# Substitutions in a minibinder against a Flammeovirga DUF4251 protein

The target is a DUF4251 domain-containing protein from Flammeovirga, and the binder is a 77-residue helical miniprotein. Nothing here rests on binding measurements: every structure and outcome is a prediction.

Target sequence: MRQFLRFNTLFYTSIILAMLAITHNVKAQEDFMINTGYVSTRTTLLNFNNGVSSRDLHPNSMIMLTIEGDKYRLAYLCIDELSDEAIEGSYEIVKTKSNGFKYEFDPVKIGDPKVNIFIPDGGNTWNIIVRYFDGRLINMSGVREITPEEYKILSTGKSPYTSK

Starting binder: MPSSGAESFYLFLLWLILQTLIEAKKTKKGRRLIKKVIRRFRNGEPVDDLADDPDDELIVRMALGFLSYRREVLGSS

Modelled complex:
Amino acid sequence: MRQFLRFNTLFYTSIILAMLAITHNVKAQEDFMINTGYVSTRTTLLNFNNGVSSRDLHPNSMIMLTIEGDKYRLAYLCIDELSDEAIEGSYEIVKTKSNGFKYEFDPVKIGDPKVNIFIPDGGNTWNIIVRYFDGRLINMSGVREITPEEYKILSTGKSPYTSK
Amino acid sequence: MPSSGAESFYLFLLWLILQTLIEAKKTKKGRRLIKKVIRRFRNGEPVDDLADDPDDELIVRMALGFLSYRREVLGSS
């Protein structure tokens, strides 16, 4: 009974996102691709509590940005074998300001983080920043689109680790 | 050259990886399972015995997909 509740939430979310990805191709009027995946070169956790700053370096993050109507969804995940820090999230956000290289987003849900996207000219040093109310900041830097060839790697499914 | 069908499937797969692992990391059990997959992946060991039920099997498969992509595409070990 309770097991079913967990996958029901995931299943329901997956249907909505898949429908958005399949049907949405015309409303993207941004300087960046929407309804696609990205990967960061580096992920940095910054913490600004009590006037003290700390900076922890983490590996690459995988990122997805999608749109339905006027609402965006940002999902990101970093897995770091050397750290138990929570570097992941999935948030509905609304664009509030943009000027061609800087985008600001407020969360739909009160308590969720704010998001900034910086896309400098040339397009090869993107940053996606997640700003939490508790003073944590996740800076995903060196962000680029996942290429069609790279997506094929996700789908091949062959792993030497399950050969039995 | 772009195909809407193939692109939609890959985007769904990326979505599935992200949502499954984000949800799994919300619990201590899920975080521990992911750590076991990471260790087995790093050591080149099988993962066939880590999952007892379909939910855990999905978590294991999605974690492998993430880790394999990171290693093969990004050169990370």

The binder's first helix lays L11, L14, W15 and L18 against the target's strands, around M62, M64 and L77. Its second helix reaches target I79 and D84. The third brings F66 to the strands and Y69 and V73 to the target helix carrying E150.

Each mutant is compared with the template, the best design up to that point. Substitutions always refer to the binder.

## Helix 1 and the start of helix 3

Problem: What does L14M + L18A + G44Y do? L14 rests on target G37, M62, M64, Y151 and L154, and L18 on target M62, I63, M64, A75 and L77. G44, in a loop, only grazes target Y161.

Solution: The modelled interaction gets much weaker, with no reliable binding arrangement. Shrinking L18 probably leaves a gap over the hydrophobic strands, though the other substitutions may contribute.

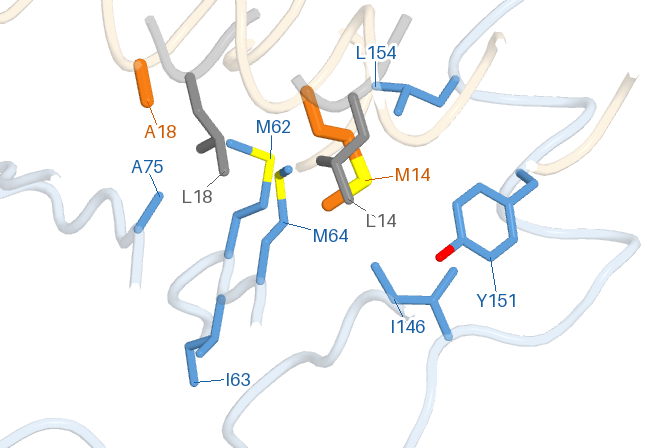
L14M and L18A near target M62, M64, A75 and Y151, with old side chains gray, new ones orange and target residues blue. Only one of the repeated predictions is pictured each time, with dashes for its possible hydrogen bonds; some don't hold up in repeat predictions, and the text doesn't count them.

Problem: P54, in helix 3, has no lasting contact with the target. How does P54K fare?

Solution: Predicted binding is essentially unchanged, and the template stays. Lysine finds no partner either, although binder Y69 leaves target I146. The position probably faces solvent, where a charge is easily accommodated.

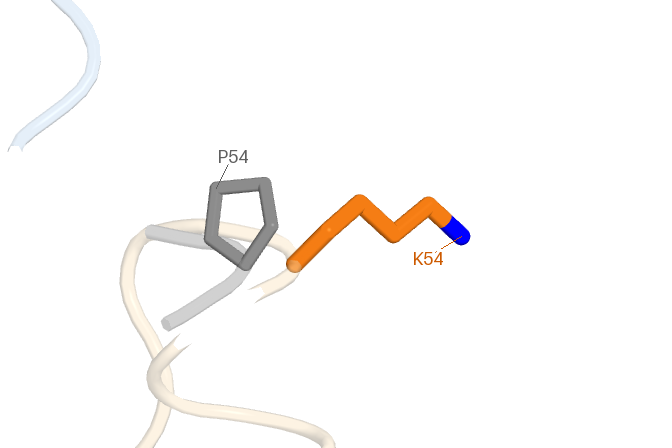
P54K, with no target residue close enough to draw.

Problem: In helix 1, K25 lies against target E88, forms a salt bridge with it and hydrogen-bonds to the backbone of target C78. P46 brushes target Y161, while R61 has no steady partner. What follows from K25Q + P46D + R61A?

Solution: This mutant is expected to hurt binding. Q25 touches only target A86, the binder shifts, and its Q19 loses a hydrogen bond to target S90. Glutamine may give up lysine's interactions with little in return, but its share of the loss is unknown.

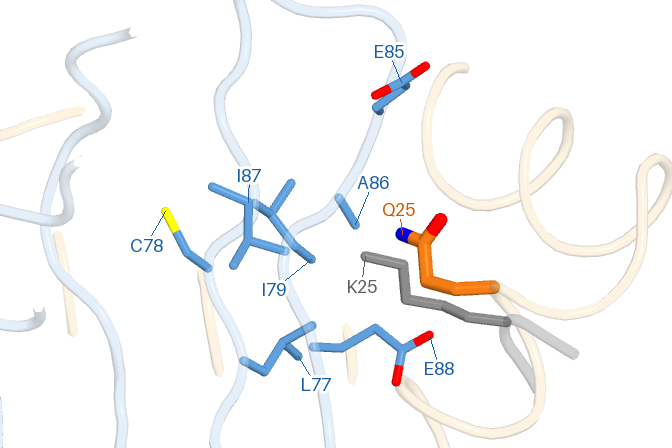
K25Q beside target C78, A86 and E88.

Problem: L14 sits among target M62, M64, Y151 and L154, I34 just reaches target I79, and P54 is free of the target. What happens with L14Q + I34D + P54A?

Solution: A far weaker modelled interaction results, and no placement is convincing. Burying a polar amide among hydrophobic groups is a likely cost. Aspartate at 34 could also unsettle helix 2.

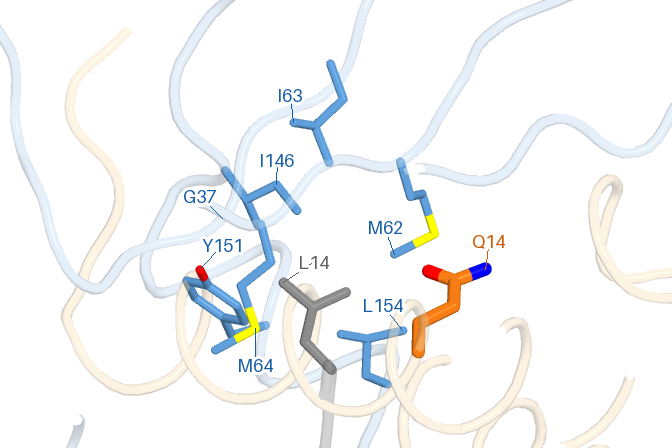
L14Q near target M62, M64, Y151 and L154, with the mutant laid onto the earlier design's pose.

## Along helix 3

Problem: Neither P54 nor I59 holds a steady contact with the target. Does P54I + I59T matter?

Solution: It is expected to hurt badly, leaving the binder without a dependable position. Target contacts do not explain this. Since position 54 accepts lysine, one possibility is that I59 supports the binder's own fold.

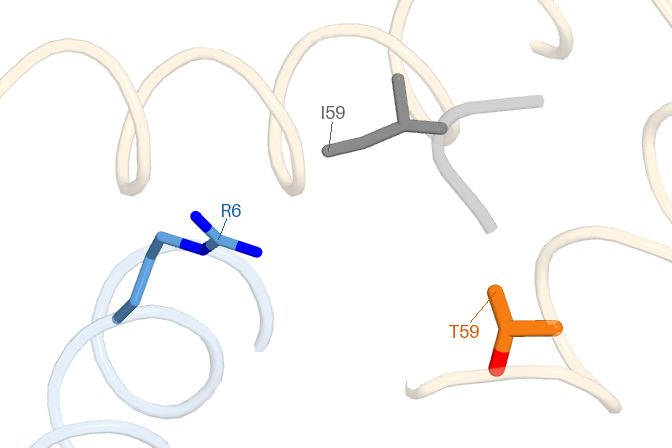
I59T near target R6, with the mutant laid onto the earlier design's pose.

Problem: Loop residue E45 skims target Y161, and L74, late in helix 3, leans on target V39 and N60. What is the effect of E45V + L74P?

Solution: The modelled interaction weakens sharply, and no clear complex emerges. Proline lacks the backbone NH needed for helical hydrogen bonding, so it may distort this end of the helix. E45V is not tested separately.

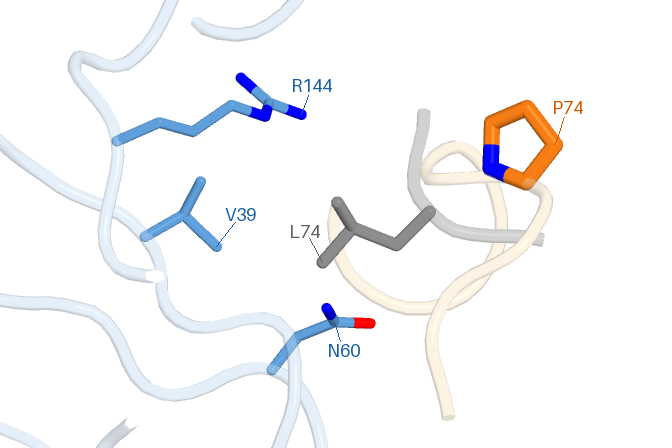
L74P beside target V39, N60 and R144.

Problem: Y69 contacts target M62, I146, E150 and L154 and hydrogen-bonds to E150. R70 donates a hydrogen bond to the backbone of target I79. How does Y69H + R70Y compare?

Solution: Predicted binding is much weaker, with no trustworthy pose. Histidine is smaller and more polar than tyrosine, and tyrosine lacks arginine's flexible, charged arm. Either mismatch could be responsible.

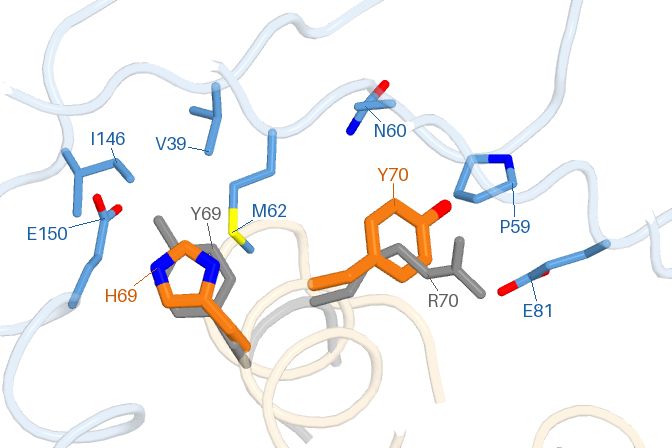
Y69H and R70Y near target N60, M62, E81, I146 and E150.

Problem: L58 lies against target F7. What does L58G do alone?

Solution: This one substitution is expected to hurt greatly, and the binder no longer docks convincingly. Glycine removes a hydrophobic side chain and makes the backbone more flexible, so damage to helix 3 may matter as much as the lost contact.

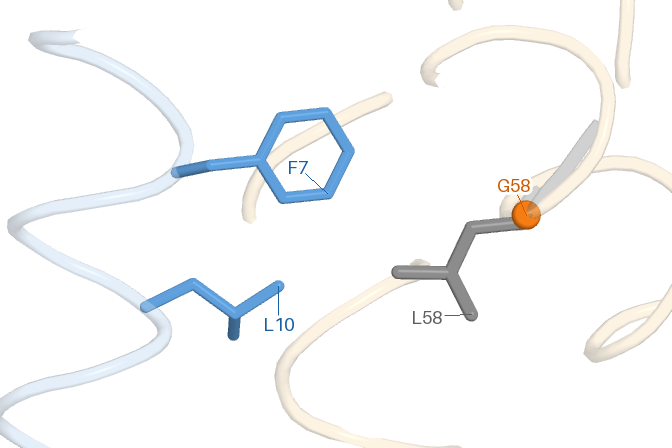
L58G near target F7 and L10, with the mutant laid onto the earlier design's pose.

## The strand around target E88

Problem: K25 pairs with target E88 and hydrogen-bonds to the backbone of target C78. What comes of K25L?

Solution: The modelled interaction gets stronger, and this mutant becomes the template. L25 covers target A86 and E88. As the binder shifts, its I22 reaches target S90 and its R42 hydrogen-bonds to the backbone of target E81, while its K35 loses the salt bridge to target D84. Nonpolar coverage seems worth more here than an exposed charge pair, which would also fit the earlier glutamine mutant.

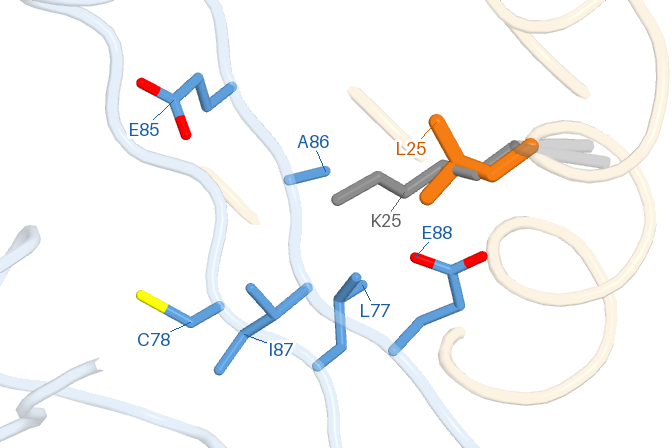
K25L beside target C78, A86 and E88.

Problem: I22 now rests on target E88 and S90, and I34 is at the fringe of target I79. Where does I22T + I34F lead?

Solution: The pair is expected to hurt considerably. T22 keeps only target E88. F34 gains a hold on target I79 and A86, but binder L18 and L21 both leave target L77. The smaller threonine or the bulky ring may disturb how helix 1 sits on the strands.

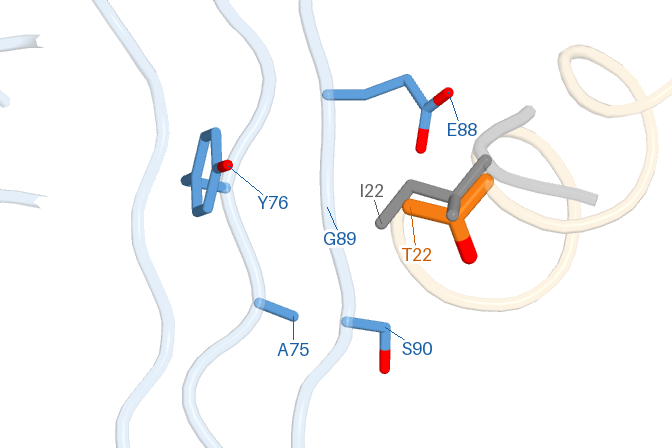
I22T near target E88, G89 and S90.

Problem: E23 has no regular target partner, L25 covers target A86 and E88, and G44 lightly touches target Y161. What about E23P + L25A + G44D?

Solution: The modelled interaction becomes far weaker, with no credible arrangement. Proline may kink helix 1, alanine offers less coverage than leucine, and the loop may need glycine's flexibility. These effects cannot be separated.

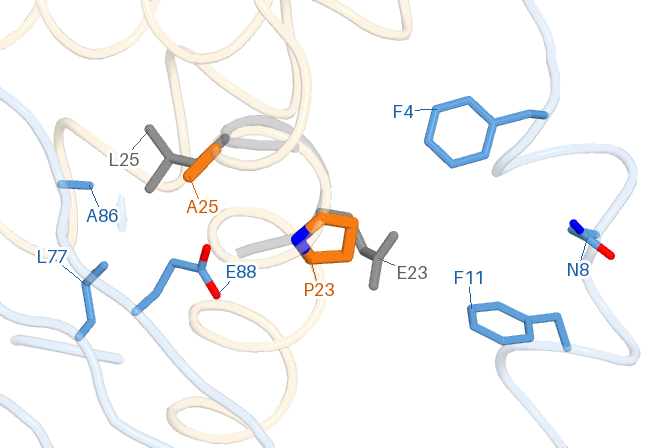
L25A and E23P, with target F4, F11, L77, A86 and E88 drawn.

## Around target N60 and I79

Problem: F9 grazes target S155, P46 grazes target Y161, and L74 sits on target V39 and N60. What does F9A + P46S + L74F bring?

Solution: The combination is expected to help, and all three substitutions enter the template. A9 and S46 make no steady target contact, while F74 keeps leucine's partners. Binder R70 gains a hydrogen bond to target H58, and binder Y69 moves its bond from the backbone of target E150 to the side chain. The broader ring at 74 may fit better, but no mutant isolates it.

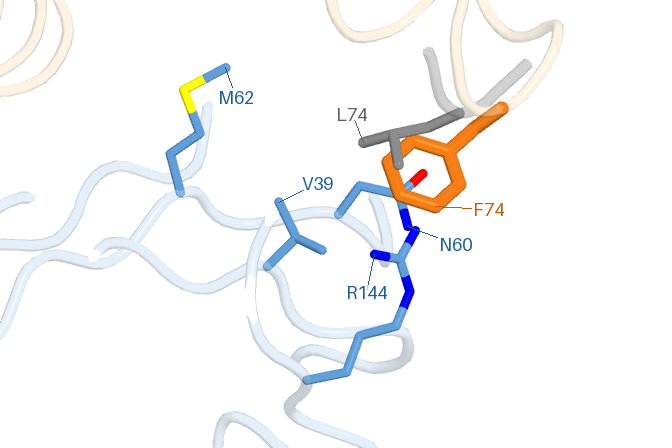
L74F near target V39, N60 and M62.

Problem: F66, in helix 3, nestles against target M62, L77 and I79. How does F66M perform?

Solution: The modelled interaction holds about level, so the template keeps F66. Methionine reaches the same partners. The binder shifts, bringing its L67 onto target I79 and taking its R70 off target H58. Hydrophobic bulk apparently matters more here than aromaticity.

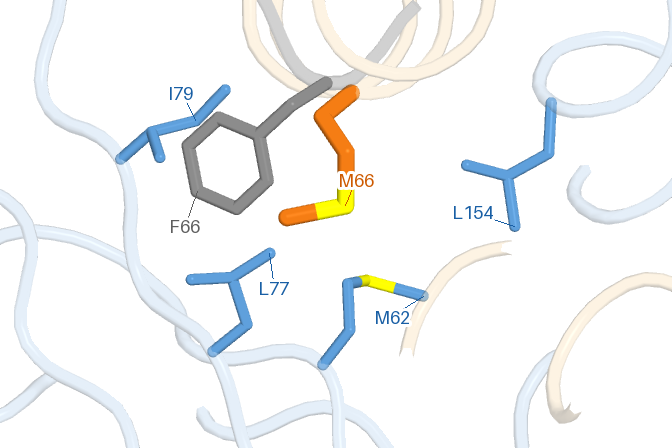
F66M among target M62, L77, I79 and L154.

Problem: G44 is marginally in touch with target Y161, and F74 lies on target V39 and N60. What is the result of G44L + F74I?

Solution: Binding is predicted to weaken severely, and the binder finds no definite placement. Isoleucine's branch near the backbone may suit this site less than leucine or phenylalanine. However, every mutant replacing G44 fares very poorly, so the loop is also suspect.

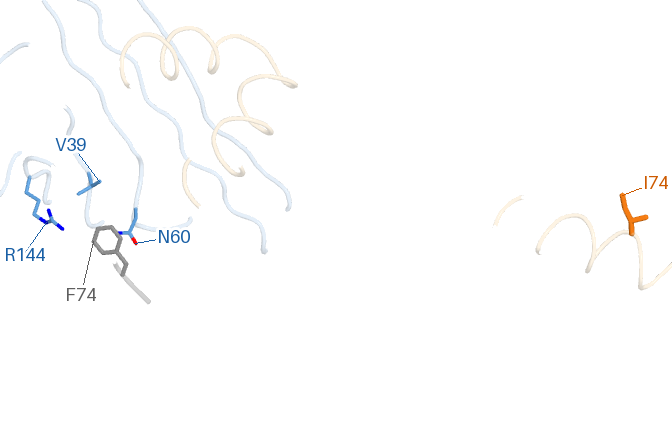
F74I near target V39, N60 and R144, with the mutant laid onto the earlier design's pose.

Problem: I38, in helix 2, touches target I79 and E81. What does I38Y change?

Solution: The modelled interaction gets weaker. The binder shifts, and Y38 retains target E81 but loses I79. Tyrosine is probably too long to sit where the compact isoleucine does.

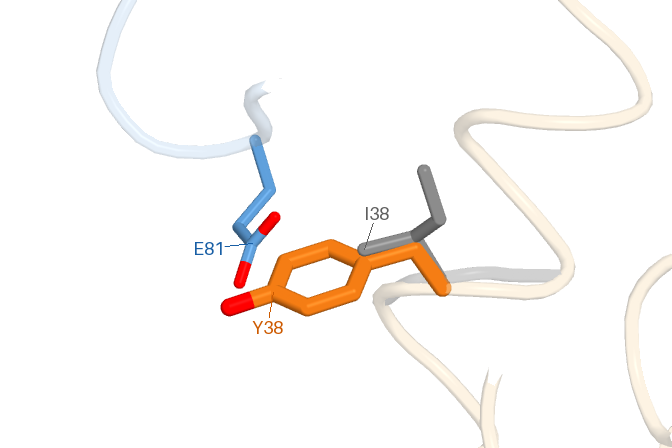
I38Y beside target E81, with the old binder laid onto the new pose.

## The target helix around K152

Problem: Y10 lies along target Y151, K152 and S155, whereas L16 has no stable target contact. What happens with Y10G + L16Q?

Solution: These substitutions are expected to help, and both are kept. G10 only brushes target Y151, L154 and S155, and Q16 stays clear. The binder shifts and its Y69 loses the hydrogen bond to the target E150 side chain. Meanwhile, binder E7 meets target P148, and binder A6 touches target K152 and hydrogen-bonds through its backbone to target S155. Removing the ring may let the helices approach, though Q16 could contribute too.

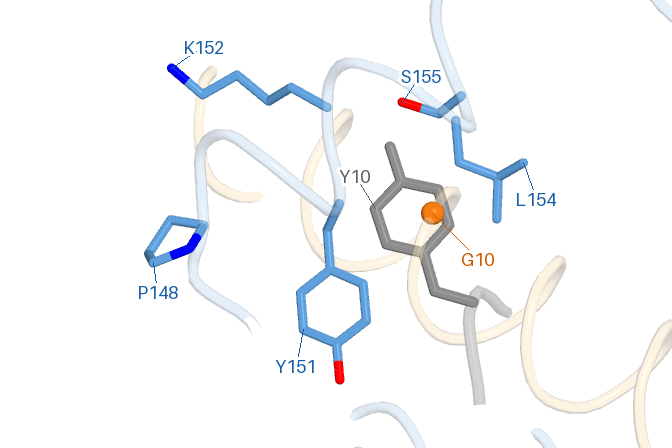
Y10G near target P148, Y151, K152 and S155.

## What the target wants

The best design carries F9A + Y10G + L16Q + K25L + P46S + L74F. Its modelled interaction is far stronger than the starting design's, and its interface is confidently predicted.

Final binder: MPSSGAESAGLFLLWQILQTLIEALKTKKGRRLIKKVIRRFRNGESVDDLADDPDDELIVRMALGFLSYRREVFGSS

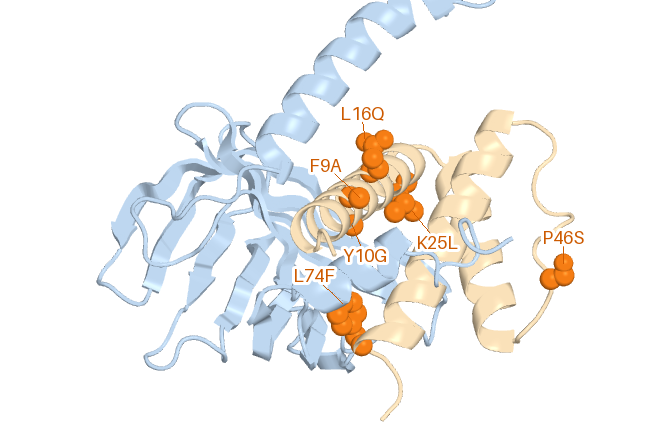
The final complex, with the target pale blue, the binder pale orange and side chains that differ from the start as orange spheres.

The predictions favor hydrophobic coverage of the target's strands. Binder L11, L14 and W15 meet target M64, while L18 and L21 meet target L77. Position 66 accepts phenylalanine or methionine over target M62, L77 and I79. Leucine at 25, over target A86 and E88, is the only gain traced to a single substitution, and position 38 prefers isoleucine to tyrosine.

Binder Y69 and V73 hold the target helix at E150 and I153, with F74 nearby on target V39 and N60. A small residue at 10 appears useful, although the evidence for both G10 and F74 comes from combined substitutions. Around the rim, positive binder residues meet target acids: R31 with E88, K35 with E85, R39 and R42 with D84, and R70 with E81.

The predictions argue against glycine at 58. Less directly, they discourage prolines at helical positions 23 and 74, smaller or more polar residues at 14, 18, 22, 59 and 69, and replacing G44. A residue that makes little contact with the target may still be needed to keep the binder in shape.